The binder covers a helical stretch and a neighboring strand of an Lrp/AsnC family transcriptional regulator from Thermomonosporaceae. All structures and outcomes here are computed, and none has been confirmed by experiment.

Target: MSAPAVGERVQRLEETGVITGYHAAVDPVALGFPIMIMARIRPNPRELSRIPKIADEIPQIVECHRMTGDDCFYFIAHLRAVEELEPILDRFTPFARSTTSILQSAPVPRRPLSLG

Starting binder, a 94-residue minibinder: GKKYEVEVEVKEKNGIIEVEIKVTDKNGKEADDEVSFPPTDDIEENIELIGKLILIFLRSFNKKVVDEEFTLEAKLGDREFKFIIKDGKIYIEQ

Co-folded model of the target and the binder:
Amino acid sequence: MSAPAVGERVQRLEETGVITGYHAAVDPVALGFPIMIMARIRPNPRELSRIPKIADEIPQIVECHRMTGDDCFYFIAHLRAVEELEPILDRFTPFARSTTSILQSAPVPRRPLSLG
Amino acid sequence: GKKYEVEVEVKEKNGIIEVEIKVTDKNGKEADDEVSFPPTDDIEENIELIGKLILIFLRSFNKKVVDEEFTLEAKLGDREFKFIIKDGKIYIEQ
Repeated sequence: MSAPAVGERVQRLEETGVITGYHAAVDPVALGFPIMIMARIRPNPRELSRIPKIADEIPQIVECHRMTGDDCFYFIAHLRAVEELEPILDRFTPFARSTTSILQSAPVPRRPLSLG
Repeated sequence: GKKYEVEVEVKEKNGIIEVEIKVTDKNGKEADDEVSFPPTDDIEENIELIGKLILIFLRSFNKKVVDEEFTLEAKLGDREFKFIIKDGKIYIEQ
């Protein structure tokens, strides 16, 4: 396959939105963020729309998803120390209740979808 | 008397320590939040982390909670211990 043909295929994937961006995979531990948490956030009545806005403003949070079934979100965050949890919880506590898990390991780390 | 009521429950299930923290103020505002973490082989480290998490969650509810004194009984395996909250700090007593 020629270099021009590869360039055209990549451009098409970008234009159609199949490729959404480019980034390096970086180890959070190497960046000094050894603690990984998952938190489930259950909004108080009428506070559902606040949760993603709050999450977006917190740089330690690397992803946030709304779960089906219950009115609930979860997020993944990387912390320098467990004490960083307090200012994060302070942002949510007026509007939500929380269940936080400090993660044990990542036996399958986040990775690209396999194309079989 | 005291302005806050605090209850803590510590469980170990499926190799994970779970800490449930309940706090209520005089006006009936309350929180019932959980935190869990994987224990290490050093039980003293695990107990110390539980205490740290209790303090974090109480301050998140209201910074003034930890100005009051509490004795919170807990058990982890065969170990019985107490968390003493006093002067904004948490101590462990067996």

The binder's third strand pairs with target S98 to I102, while its first helix lies against target V82 to D90. Each step mutates the parent sequence, the best binder so far.

## Step 1

Problem: What do S36L and F57P do?

Solution: They are expected to hurt greatly, leaving no reliable pose. Leucine cannot reproduce the side-chain hydrogen bond from binder S36 to target S101. Proline may distort the helix where F57 meets target L85 and L89.

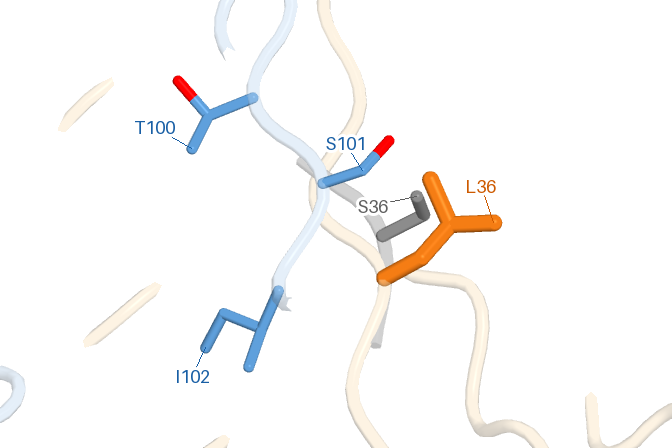
S36L near target T100, S101 and I102, with the old side chain gray, the new orange and target residues blue. In every panel, a dashed line is a polar contact in that particular model; the description keeps to bonds found in a majority of the models.

## Step 2

Problem: How do S36N and K64D fare?

Solution: The pair comes out ahead in the prediction and enters the parent sequence. Binder N36 keeps the backbone bonds to target T100 and I102 and the hydrogen bond to S101, and now also rests against S101. That snugger polar fit may help, though loop position 64, with no lasting target contact, could also contribute.

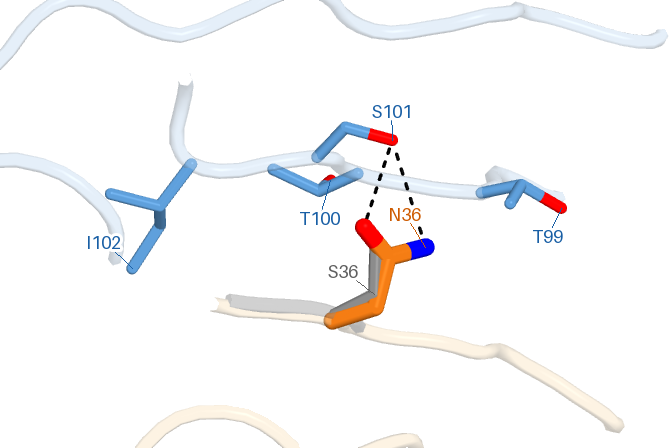
S36N beside target T99 to I102.

## Step 3

Problem: What follows from I16V and S60Y?

Solution: The variant is far less likely to bind, by the model, and its placement is uncertain. Valine shortens a side chain touching target Q104. Tyrosine may crowd the helix where binder S60 makes a backbone hydrogen bond with target T93.

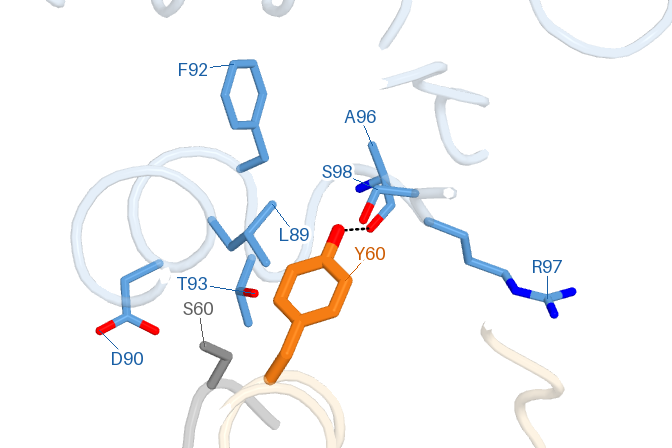
S60Y near target L89, D90 and T93.

## Step 4

Problem: What about E30D and I56L?

Solution: This is a much poorer predicted binder, without a dependable pose. Binder E30 only grazes target R97, whereas I56 nestles against V82, L85 and E86, so leucine's different branching is a plausible cause.

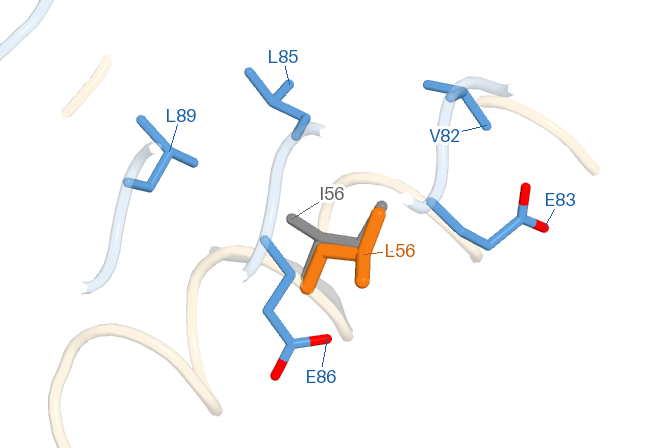
I56L overlaid on the parent's pose, near target V82, L85 and E86.

## Step 5

Problem: How do A31E and N36V compare with the parent sequence?

Solution: They are far inferior by the score, with no trustworthy pose. Glutamate might complement target R97, but could be too bulky where binder A31 touches it. Valine lacks N36's polar group for bonding to target S101.

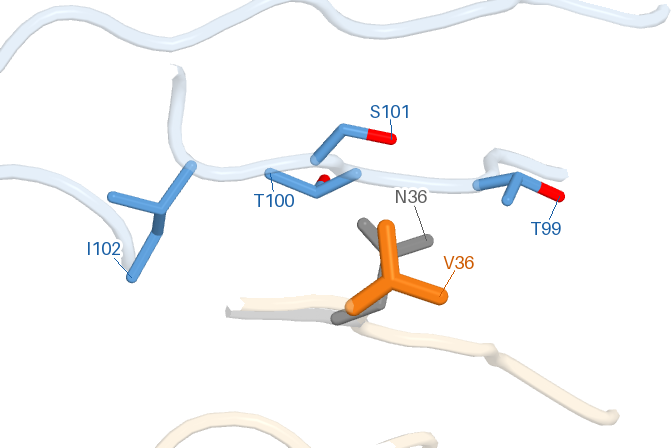
N36V beside target T99 to I102.

## Step 6

Problem: What happens with F37D and F57I?

Solution: The design falls far behind in the prediction, and its position becomes unclear. Aspartate puts a charge where binder F37 covers nonpolar target I102. Isoleucine shrinks the side chain facing target L85 and L89.

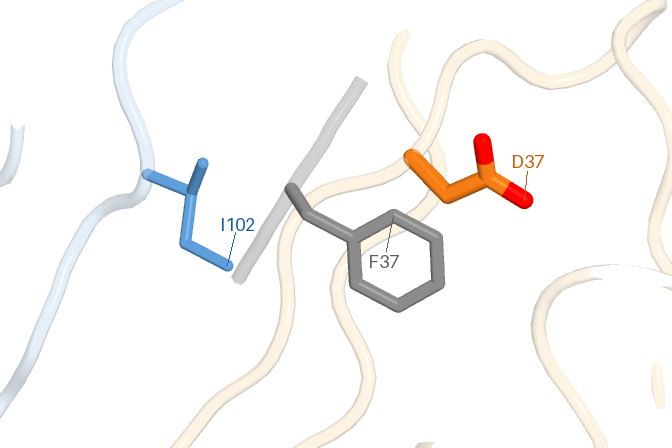
F37D overlaid on the parent's pose, beside target I102.

## Step 7

Problem: How does F57I fare with A31Y?

Solution: The prediction is about level, so the parent sequence stays. Binder Y31 leans on target T93 instead of R97, and I57 just brushes L89. Binder D33 gains contact with target S98, while L49 loses V82. Since F57I is tolerated here, F37D seems the likelier problem in step 6.

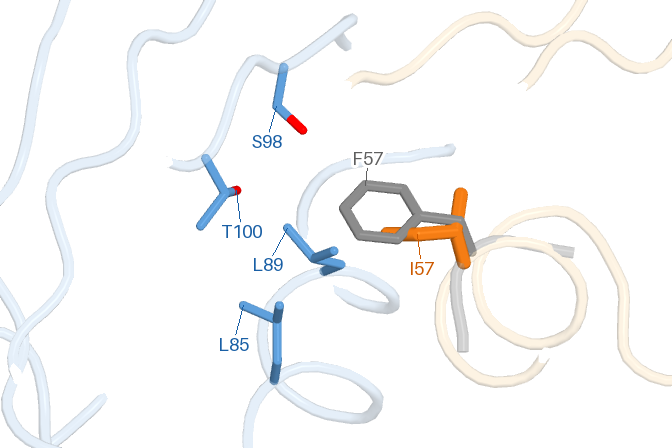
F57I near target L85 and L89.

## Step 8

Problem: What do A31E and E34Q do together?

Solution: They are expected to hurt badly, and no convincing pose emerges. Binder E34 pairs its backbone with target S98 and T100 and touches T99, all of which glutamine could in principle preserve. A31E, shared with step 5, is suspect but never tested alone.

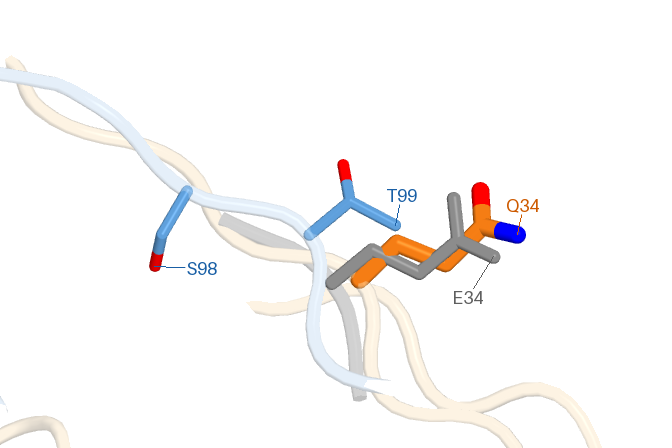
E34Q overlaid on the parent's pose, beside target S98 and T99.

## Step 9

Problem: What is the effect of N36A and F37Y?

Solution: Binding is much less likely, by the model, with no settled pose. Alanine removes the side-chain bond to target S101, and tyrosine brings a hydroxyl near nonpolar I102. Either could be costly.

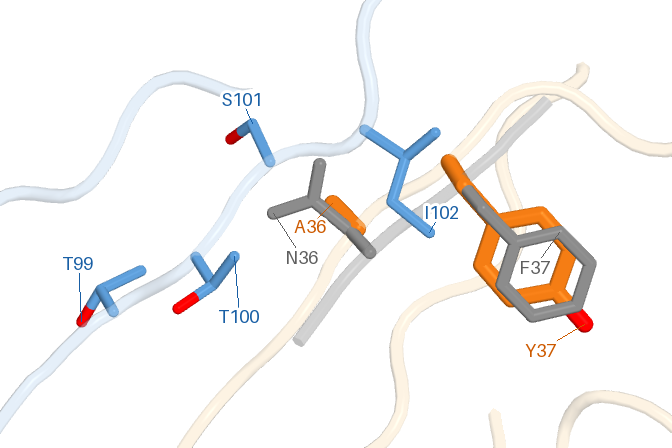
N36A and F37Y overlaid on the parent's pose, beside target T99 to I102.

## Step 10

Problem: Where do I16Q and F61W leave the design?

Solution: It comes out far behind in the prediction. Binder Q16 trades packing against target Q104 for a hydrogen bond, and W61 skims T93 and R97, where F61 had no lasting contact. Meanwhile binder N36 loses both its bond and its packing with target S101, which may outweigh these additions.

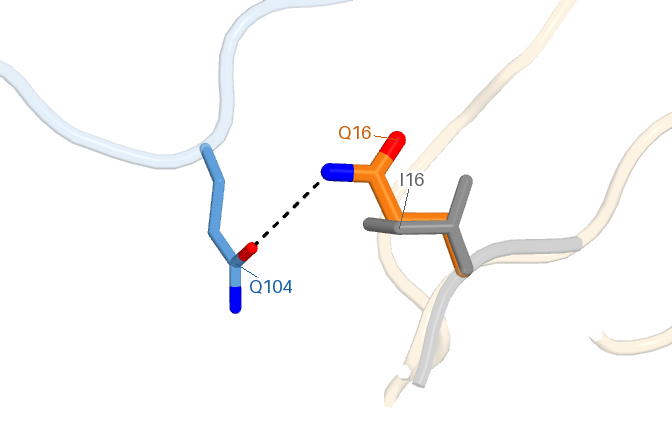
I16Q beside target Q104.

## Step 11

Problem: How do E34D and K63E fare?

Solution: The result is a far poorer predicted binder that the model cannot place reliably. Binder K63 forms salt bridges with target E86 and D90, so reversing its charge probably brings repulsion. Aspartate also shortens the side chain touching target T99.

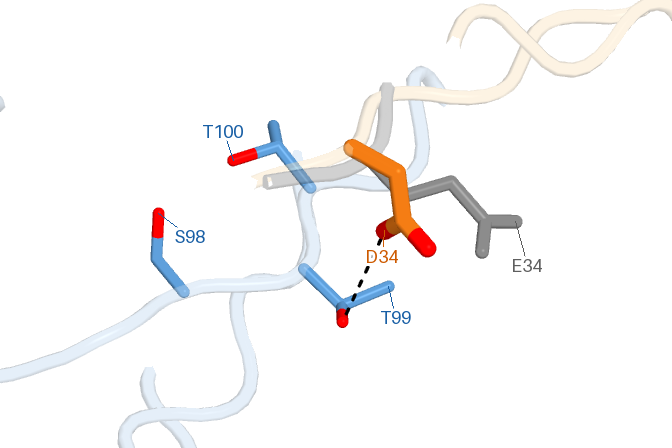
E34D beside target S98, T99 and T100.

## Step 12

Problem: What follows from L49H and R59A?

Solution: A large drop in predicted binding follows, with the pose left in doubt. Histidine makes the contact with target V82 more polar, while alanine gives up binder R59's salt bridge to E86. Both plausibly matter.

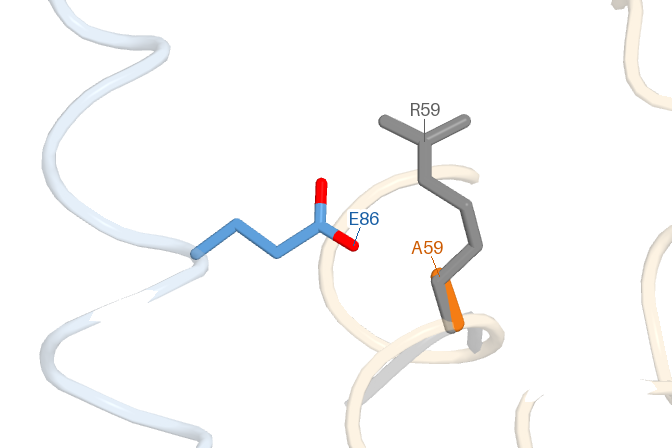
R59A overlaid on the parent's pose, beside target E86.

## Step 13

Problem: What about E34N and F57Y?

Solution: The variant is greatly inferior by the score and lacks a credible pose. Asparagine may not reach target T99 as glutamate does, and tyrosine's hydroxyl may sit poorly near L85 and L89.

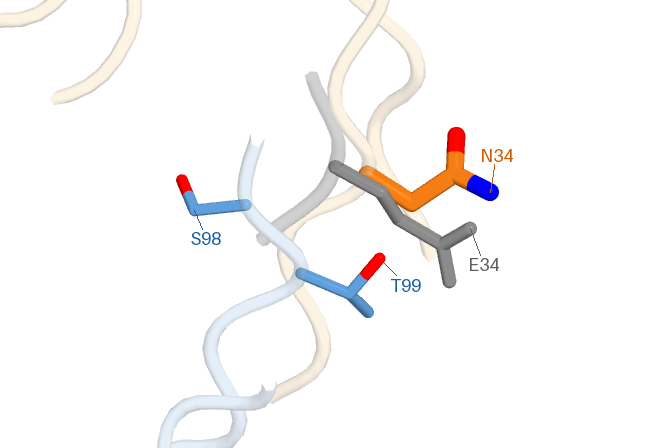
E34N overlaid on the parent's pose, beside target S98 and T99.

## Step 14

Problem: What do E44Q and F57V do?

Solution: They are expected to help and enter the parent sequence. Binder V57 only brushes target L89, but V35 now reaches L85. Removing the ring may let the strand settle closer, although F57I shows no such contact. Helix position 44 has no lasting target contact, yet its share cannot be separated.

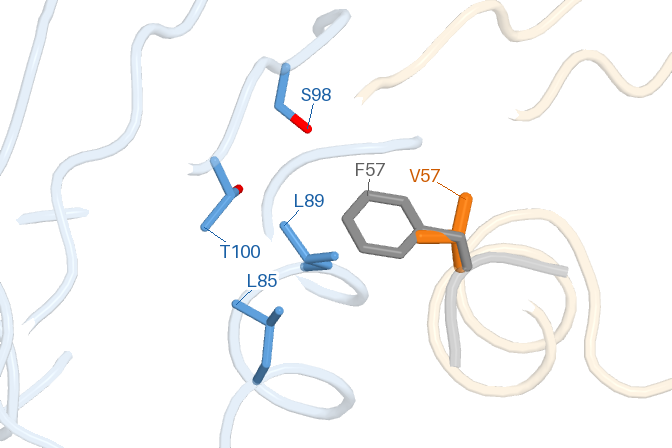
F57V near target L85 and L89.

## Step 15

Problem: How do V65A and D78G fare?

Solution: The design is a poorer predicted binder. Neither loop position holds a target contact before or after, so the contacts do not explain this.

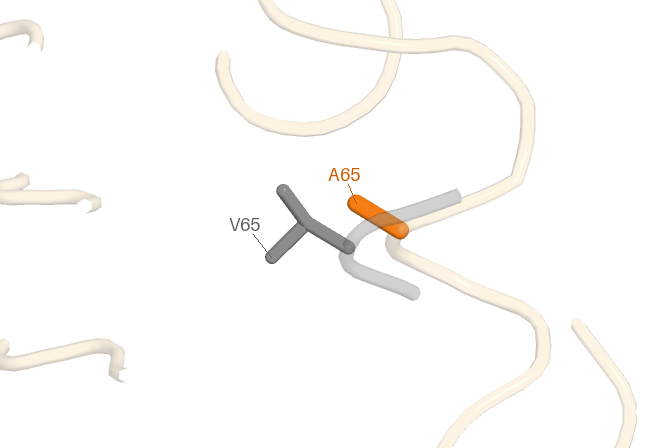
V65A, with no target residue close enough to draw.

## Step 16

Problem: What happens with E34G and I56A?

Solution: They come out far behind in the prediction. Binder G34 keeps its backbone bonds but loses target T99, and A56 touches only E86, releasing V82 and L85. Binder V35 also loses target L85 and T100, and K52 loses V82, suggesting a hollowed interface.

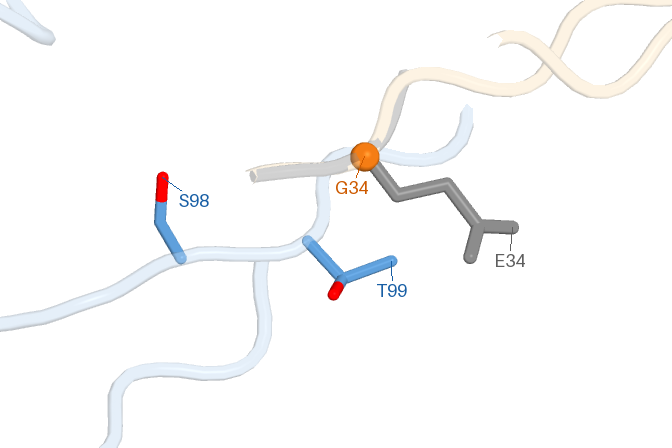
E34G beside target S98 and T99.

## What the target wants

The best design comes from step 14 and carries S36N, E44Q, F57V and K64D. It is a far better predicted binder than the start, with a confidently modelled interface.

Final binder: GKKYEVEVEVKEKNGIIEVEIKVTDKNGKEADDEVNFPPTDDIQENIELIGKLILIVLRSFNKDVVDEEFTLEAKLGDREFKFIIKDGKIYIEQ

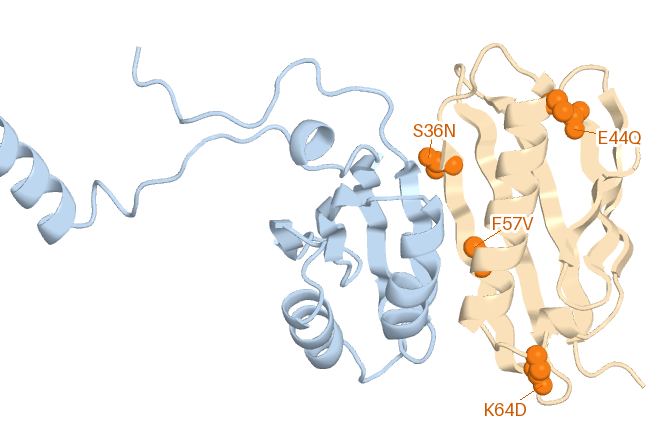
The final complex, with the target pale blue, the binder pale orange and side chains that differ from the start as orange spheres.

The predictions favor a binder strand whose E34 and N36 pair through the backbone with target S98, T100 and I102. They favor a polar side chain at binder 36 for target S101, and nonpolar F37 and P38 over I102. Binder D33 adds a salt bridge to target R97.

Along the target's helix, they favor nonpolar binder V35, L49 and I56 covering V82 and L85, with compact S60 against L89. Valine suffices at binder 57. Positive binder K52, R59 and K63 complement target E83, E86 and D90.

Because mutations come in pairs, individual blame remains tentative. The predictions argue against nonpolar residues at binder 36, glutamate at 31, replacing E34, F37 or I56, bulky rings at 60 or 61, proline or tyrosine at 57, and losing the positive charges that face the target's acidic patch.